# Nanobody substitutions against a Bacillota amino acid-binding protein

Target, an amino acid-binding protein from Bacillota: MMKQLSVFAENKKGAINDITKELADANINLYALLTNDSSAFAIVRMIVSDTEKAQEILKKQYLTHLDSVLAVRVSNEVGSLNRLLEDVKECNINIDYLYTTFGWDTPQPIMLIHCEEEEELEISLKNKGYDLM

Starting nanobody, numbered sequentially rather than by an antibody scheme: QVQLVESGGGLVQAGGSLRLSCAASGFTGRILLMHWYRQAPGKEREWVAAIMLVDDSKHYADSVKGRFTISRDNAKNTVYLQMNSLKPEDTAVYYCNVLQELRRGRLRDYWGQGTQVTVSA

Folding the sequences together gives this model.
Amino acid sequence: MMKQLSVFAENKKGAINDITKELADANINLYALLTNDSSAFAIVRMIVSDTEKAQEILKKQYLTHLDSVLAVRVSNEVGSLNRLLEDVKECNINIDYLYTTFGWDTPQPIMLIHCEEEEELEISLKNKGYDLM
Amino acid sequence: QVQLVESGGGLVQAGGSLRLSCAASGFTGRILLMHWYRQAPGKEREWVAAIMLVDDSKHYADSVKGRFTISRDNAKNTVYLQMNSLKPEDTAVYYCNVLQELRRGRLRDYWGQGTQVTVSA
Repeated sequence: MMKQLSVFAENKKGAINDITKELADANINLYALLTNDSSAFAIVRMIVSDTEKAQEILKKQYLTHLDSVLAVRVSNEVGSLNRLLEDVKECNINIDYLYTTFGWDTPQPIMLIHCEEEEELEISLKNKGYDLM
Repeated sequence: QVQLVESGGGLVQAGGSLRLSCAASGFTGRILLMHWYRQAPGKEREWVAAIMLVDDSKHYADSVKGRFTISRDNAKNTVYLQMNSLKPEDTAVYYCNVLQELRRGRLRDYWGQGTQVTVSA
């Protein structure tokens, strides 16, 4: 399980730029990012090098929240993501959302997965031999 | 069916207090946060306050800090705005907005019909 920082911003020009600039000014690396929009708002979901520091800085201007996500290293070979998704399908678990990044310490792809049954999915994937962070 | 019902508006003298309520029902997904907005005649709608429903973190516009308090009743999916030390400048229609997380990380927001607050001198 990894910590994910969610930042809520009004859905207007430059909102993501402002958030990423605050992190850069504080010397916080951004490892992965996913944005979701509604008509009035955006959620910027992030994996960062120092989650608590990032939240402390950004909560001065934004509503923020910490969630957990599964982080799964997969091989950088053809079909590796499909095999992971087939294994998740076998667990009969609905994924709420997922996004990808490359490992900040290795060149392996990392799959970031959010679902209601994260602890159950974590156990199932460990039993199937996946490398979970 | 999603419903947002604001209540608690009315006429009050300057320096007085009102408590607004926003009752949310019919949501099938996770409600992430609830906002209060207001719109004075001839002006653009402005944000007033917000509460995150998972942890009760709270935010206020500078114009209302120290005078307004947002709170919730977890059992009723209801958010309140306690408005103290009211000024004529607080006269507006107050709207509730709900930000909901749907499947696949999708977001949807919903607006209520609004409740009138009038602050007389």

Every structure and binding outcome here is a computer prediction, not a measurement.

## Candidate 1: L33M/M52L

Is predicted binding worse or better with L33M/M52L in the binder?

Prediction: Better. In CDR1, M33 keeps leucine's contact with target F8 and trades target L63 for F41, so its flexible chain spans two aromatic rings. In CDR2, L52 retains target F8 and adds H65. Binder H59 also gains a hydrogen bond to the backbone of target Q61. Either substitution could be responsible, and both enter the template, the best design so far.

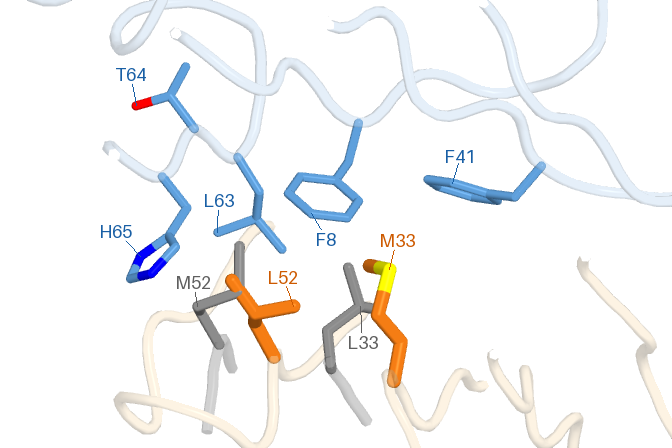
M52L and L33M near target F8, F41, L63 and H65, with old side chains gray, new ones orange and target residues blue. Throughout, dashed lines are the polar contacts of just the one model drawn; only those that persist from model to model count as bonds in the text.

## Candidate 2: R30G/L32I/M33I

Is R30G/L32I/M33I predicted to outperform the template?

Prediction: No, it underperforms. Among these CDR1 positions, 30 has little contact to lose, but 32 lets go of target F8 and 33 shifts from target F41 back to L63. Weaker coverage of the rings may contribute, as may two hydrogen bonds lost by binder D109. The template stands.

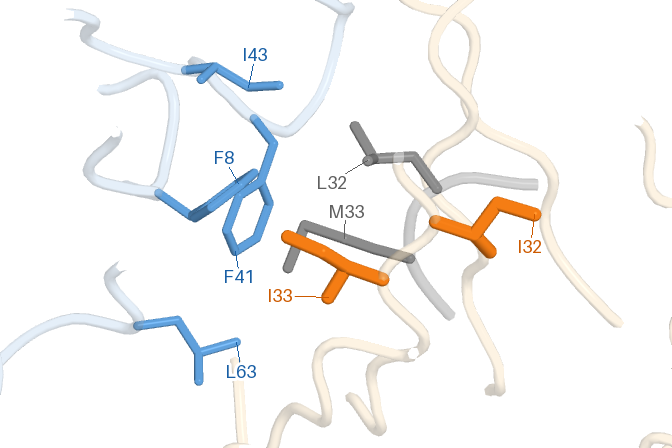
M33I and L32I beside target F8, F41, I43 and L63.

## Candidate 3: L52S

What would you expect from applying L52S to the binder?

Prediction: Expect much weaker binding, most likely. L52 rests against target F8 and H65, whereas the serine variant cannot be placed reliably on the target. A small polar side chain probably cannot replace leucine's nonpolar surface. L52 stays.

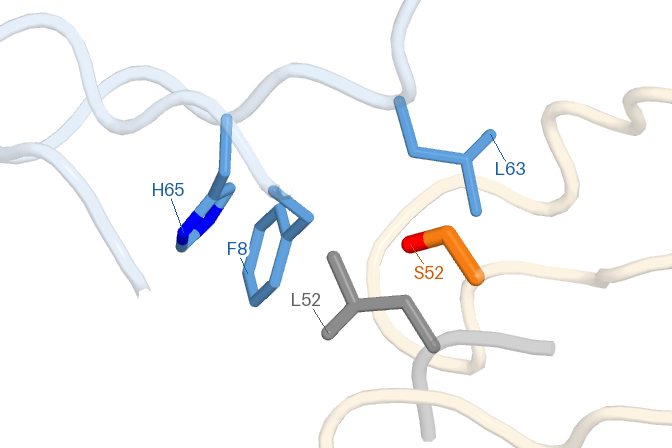
L52S with target F8, L63 and H65.

## Candidate 4: Q100E/R104G/G105A

Is Q100E/R104G/G105A expected to hold the target more tightly?

Prediction: Seemingly not; its grip stays similar. In CDR3, position 100 makes no lasting contact either way. Position 104 bonds to target D96 backbone to backbone, which glycine can also do. A105 adds packing against target Y97, while binder Y37 replaces M33 on target F41. The template is unchanged.

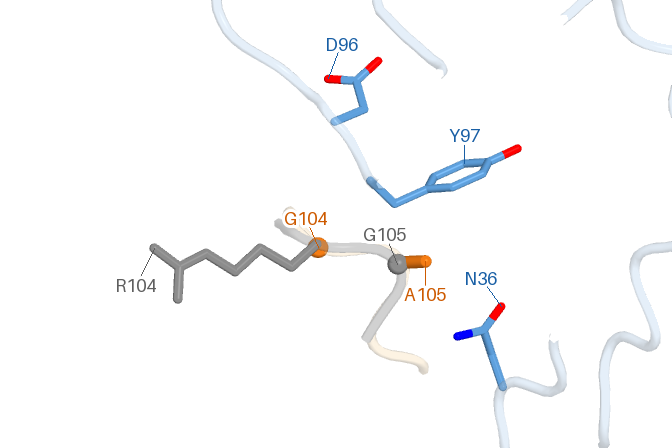
G105A and R104G near target N36, D96 and Y97.

## Candidate 5: L52H/N97W

How would you rate L52H/N97W for predicted binding?

Prediction: Very harmful, most likely. A polar ring replaces the leucine lying against target F8 and H65, and a bulky tryptophan replaces a CDR3 asparagine that only grazes target A40. No dependable bound arrangement emerges, so the new contacts are unknown. Neither substitution is kept.

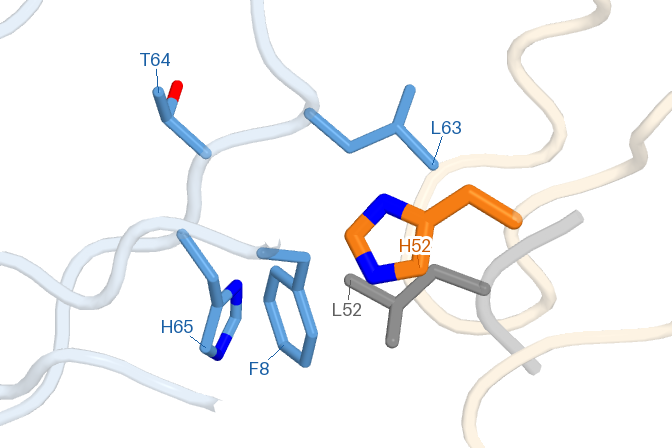
L52H beside target F8, L63, T64 and H65.

## Candidate 6: S57R/R104Y/G105L

Would you expect S57R/R104Y/G105L to help the binder engage the target?

Prediction: No, engagement seems unaffected. R57 in CDR2 only skims the target, as serine does, and Y104 preserves the backbone bond to target D96. L105 adds packing against target L34, N36 and Y97, yet the set brings no net benefit and is left out.

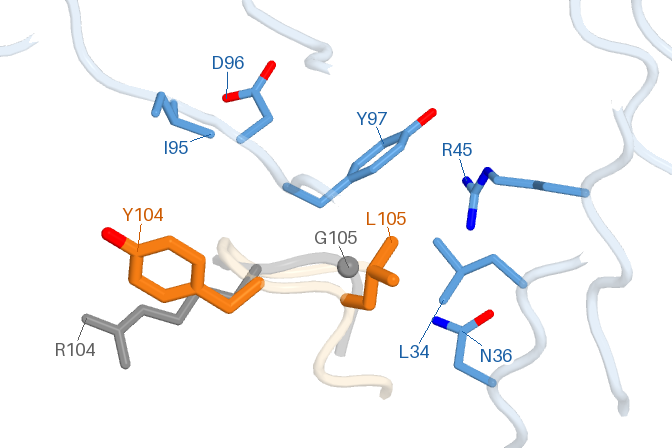
G105L and R104Y near target L34, N36, D96 and Y97.

## Candidate 7: L52F

Is modelled binding worse or better with L52F?

Prediction: Worse. Phenylalanine meets the same target residues as leucine, F8 and H65, but the surroundings rearrange. Binder M33, W47 and V54 lose their respective contacts with target F41, E10 and H65, while others form. The larger ring may crowd its neighbours. The template keeps leucine.

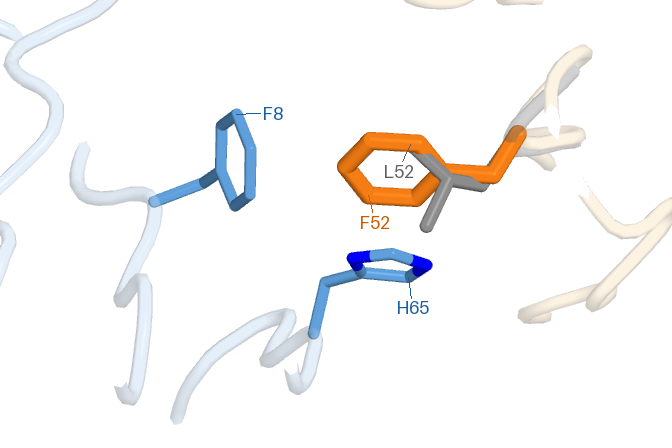
L52F at target F8 and H65, with the old binder laid onto the new pose.

## Candidate 8: H35M

Is H35M predicted to outperform the template?

Prediction: Yes, it outperforms it. Both side chains at this CDR1 position lie against target F41, and binder L52 actually loses contact with target H65. The gain probably reflects fit, since flexible, nonpolar methionine may suit a phenyl ring better than polar histidine does. H35M joins the template.

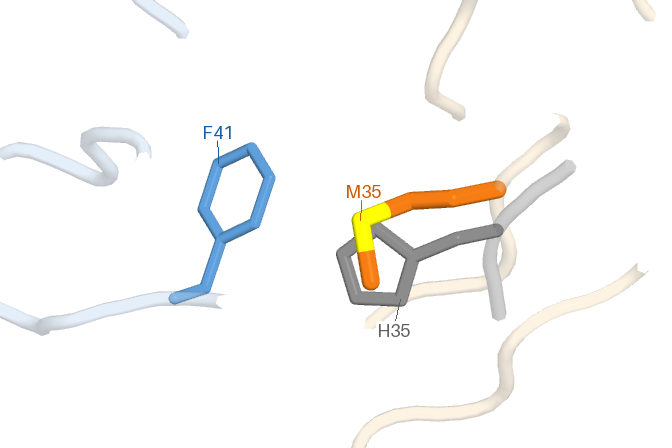
H35M next to target F41.

## Candidate 9: L99G/L107V/D109N

What would you expect from L99G/L107V/D109N?

Prediction: Weaker binding is likely. In CDR3, G99 gives up leucine's packing against target F8. The shorter V107 loses target N36 and D37, though it picks up F41. N109 preserves aspartate's hydrogen bonds to target S38, S39 and A40, making the trimmed leucines plausible, but unproven, causes. The template stands.

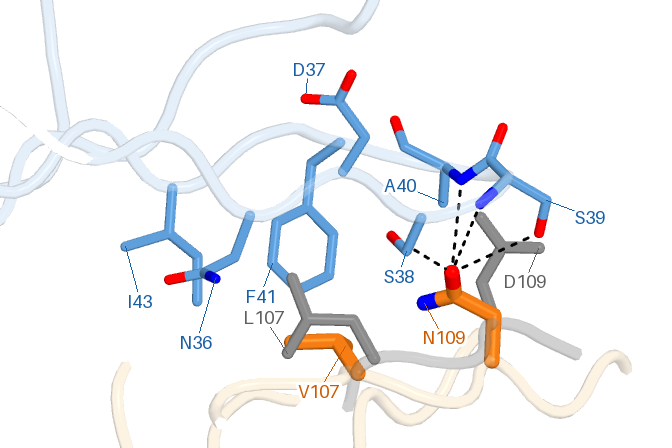
D109N and L107V along target N36 to F41 and I43.

## Candidate 10: L52I/G105D

Does L52I/G105D give a tighter predicted hold?

Prediction: Seemingly not; the grip loosens sharply. I52 keeps target F8 and adds L63, while D105 gains a backbone hydrogen bond to target N36 and meets Y97. However, binder W47 loses target E10, and binder H59 loses target Q61. Isoleucine's early branching may shift the fit, or the new carboxylate may repel target D96. Neither is retained.

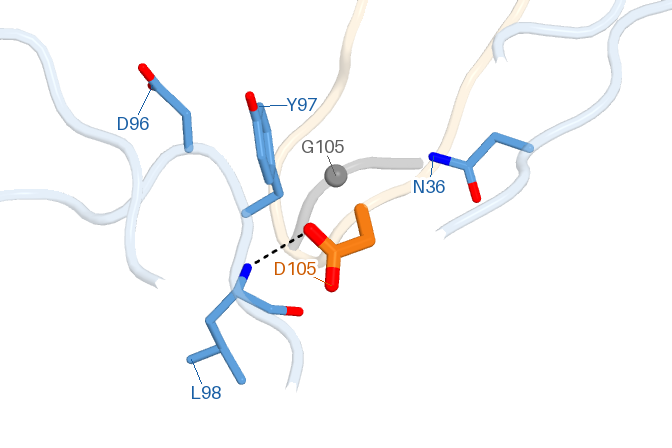
G105D near target N36, D96 and Y97, with the old binder laid onto the new pose.

## Candidate 11: L32V/K58T/G105A

How would you rate the expected effect of L32V/K58T/G105A?

Prediction: Beneficial, most likely. V32 settles against target F8, where L32 only brushes target I43. Position 58 in CDR2 remains peripheral. A105 turns glycine's faint contacts into a backbone hydrogen bond to target N36 and packing against Y97. G105A also appears in the neutral candidate 4, so it cannot take sole credit. All three join the template.

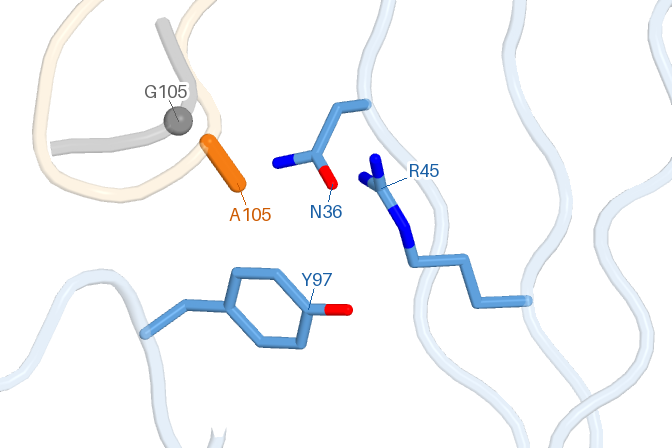
G105A beside target N36, R45 and Y97.

## Candidate 12: A50L/I51Q

Would you expect A50L/I51Q to help engagement?

Prediction: No, it should hinder engagement severely. Both original CDR2 residues lightly touch target L63. L50 now presses against target F41 and L63, Q51 has no lasting contact, and binder H59 loses packing against target Q61 and Y62. Crowding at 50 or a polar residue disturbing the fold at 51 could be responsible. Both are discarded.

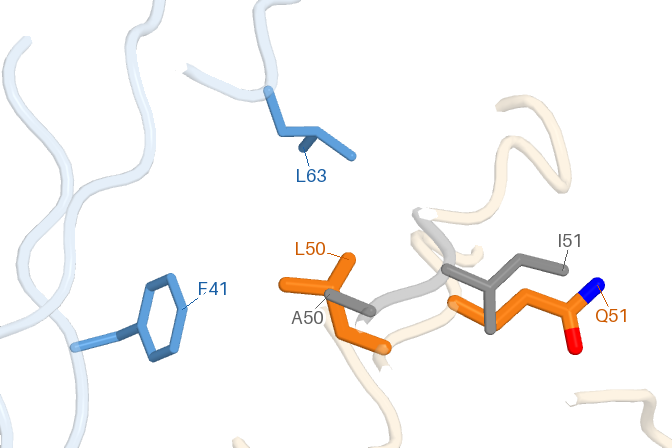
A50L and I51Q near target F41 and L63.

## Candidate 13: M33Y/M35I/V54T

Is predicted binding worse or better with M33Y/M35I/V54T?

Prediction: Far worse. The template's methionines cover target F8 and F41, and its V54 in CDR2 meets target H65. The variant has no trustworthy docked structure. A rigid ring, a branched chain and an added hydroxyl may each fit this patch poorly. The template stands.

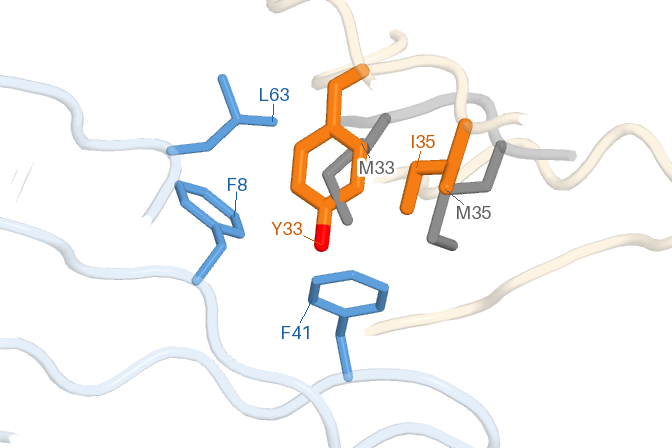
M33Y and M35I with target F8, F41 and L63.

## Candidate 14: L53V

Is L53V expected to outperform the template?

Prediction: No, performance is on par. Although it lies between two contacting CDR2 residues, position 53 makes no sustained target contact as leucine or valine, which probably explains the tolerance. The template is unchanged.

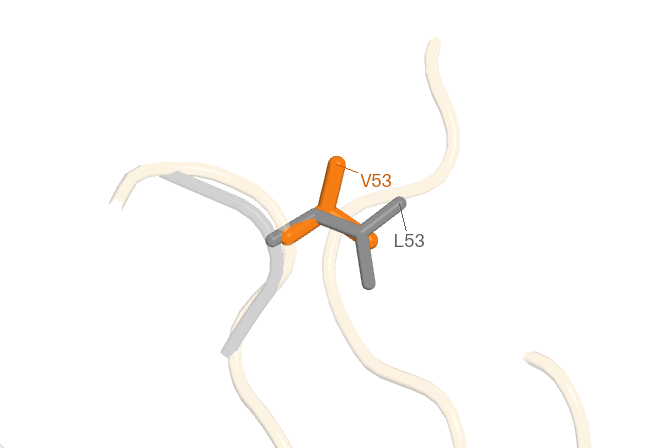
L53V, with no target residue close enough to draw.

## Candidate 15: S57L/T58A/E101R

What would you expect from S57L/T58A/E101R?

Prediction: Expect weaker binding, probably. Positions 57 and 58 still only graze target L63. In CDR3, E101R replaces a salt bridge to target R45 with neighbouring positive charges. R101 gains a salt bridge to target D96 and a hydrogen bond to H114, but these may not offset the repulsion. None is carried forward.

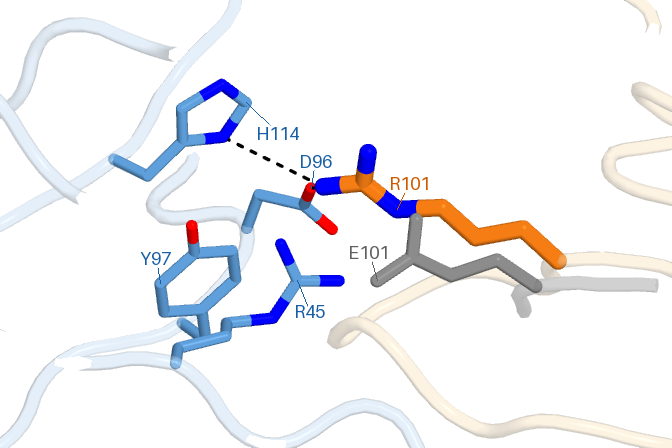
E101R among target R45, D96, Y97 and H114.

## Candidate 16: L53V/R103P/R104G

Is L53V/R103P/R104G predicted to hold on more tightly?

Prediction: Seemingly yes. V53 stays off the interface, P103 skims target D96 as arginine does, and G104 keeps the backbone bond to it. Elsewhere, binder L52 gains target L63 and binder W111 gains target A40. The substituted residues' own contacts do not explain the gain, though proline followed by glycine may favor a useful CDR3 turn. All three enter the template.

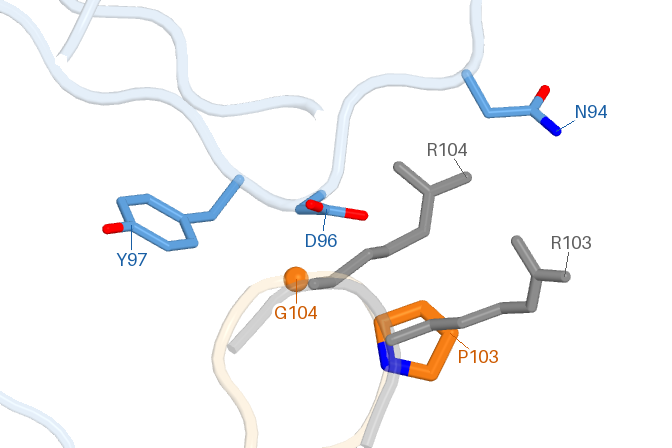
R104G and R103P near target N94, D96 and Y97.

## Candidate 17: N97F/A105L

How would you rate N97F/A105L for modelled binding?

Prediction: Harmful, most likely. F97 fills in against target A40 and F41, where asparagine makes little contact, and L105 extends alanine's packing from target Y97 to L34 and N36. Meanwhile, binder W47 loses target E10 and F41, and binder G104 loses its bond to target D96. The added bulk may displace useful contacts. The template stands.

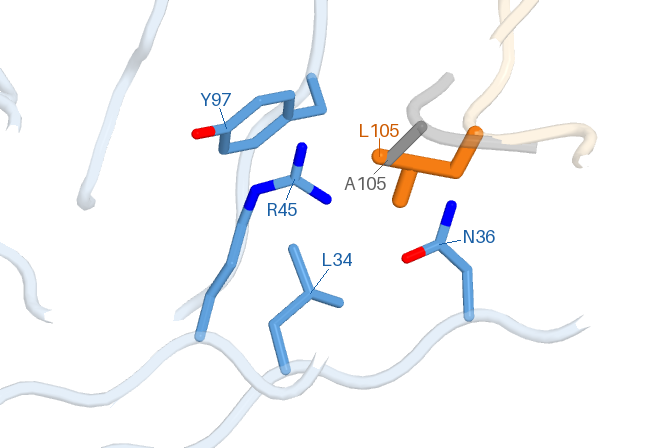
A105L beside target L34, N36, R45 and Y97.

## Candidate 18: M33W

Would you expect M33W to help the binder engage the target?

Prediction: No, it should greatly hinder engagement. W33 keeps target F8 but exchanges F41 for L63. Binder L52 loses target F8, and binder W47 loses target E10 and F41. The rigid indole probably disrupts a cluster that methionine can bend to fit. M33 stays.

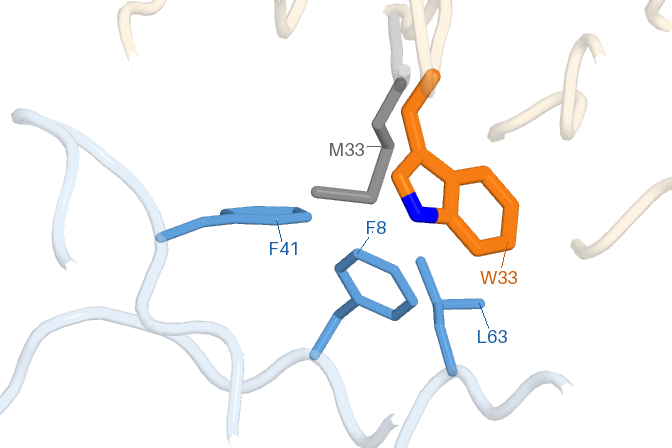
M33W near target F8, F41 and L63.

## The final design

The best design overall is candidate 16, which carries L32V/L33M/H35M/M52L/L53V/K58T/R103P/R104G/G105A. It is predicted to bind far better than the starting nanobody, and its interface is modelled with confidence.

Final sequence: QVQLVESGGGLVQAGGSLRLSCAASGFTGRIVMMMWYRQAPGKEREWVAAILVVDDSTHYADSVKGRFTISRDNAKNTVYLQMNSLKPEDTAVYYCNVLQELPGARLRDYWGQGTQVTVSA

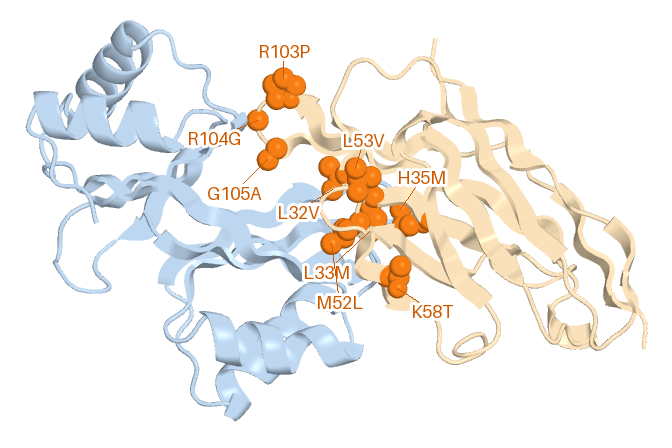
The whole final complex, with the target pale blue, the binder pale orange and side chains that differ from the start as orange spheres.

## What this target wants from a binder

The predictions favor moderately sized nonpolar side chains around target F8 and F41: methionine at binder positions 33 and 35 and leucine at 52, supported by V32 and framework W47. Position 52 appears especially selective, since serine and phenylalanine each lower predicted binding alone. Nearby, binder V54 covers target H65, and binder H59 lies along target Q61 to L63.

In CDR3, the favored design pairs acidic E101 with target R45, packs L107 against target N36 to S38, A42 and I43, and uses D109 to hydrogen bond with the target's S38 to A40 loop. Binder G104 and A105 bond through their backbones to target D96 and N36 respectively, with the alanine also touching target Y97. Binder positions 53 and 104 tolerate different side chains.

The predictions argue against large rings at binder positions 33 and 52. Less certainly, because the substitutions come in groups, they also discourage bulk at 50 and 97, shorter side chains at 99 and 107, positive charge at 101 and negative charge at 105. They favor a close fit that preserves neighbouring contacts over simply touching more of the target.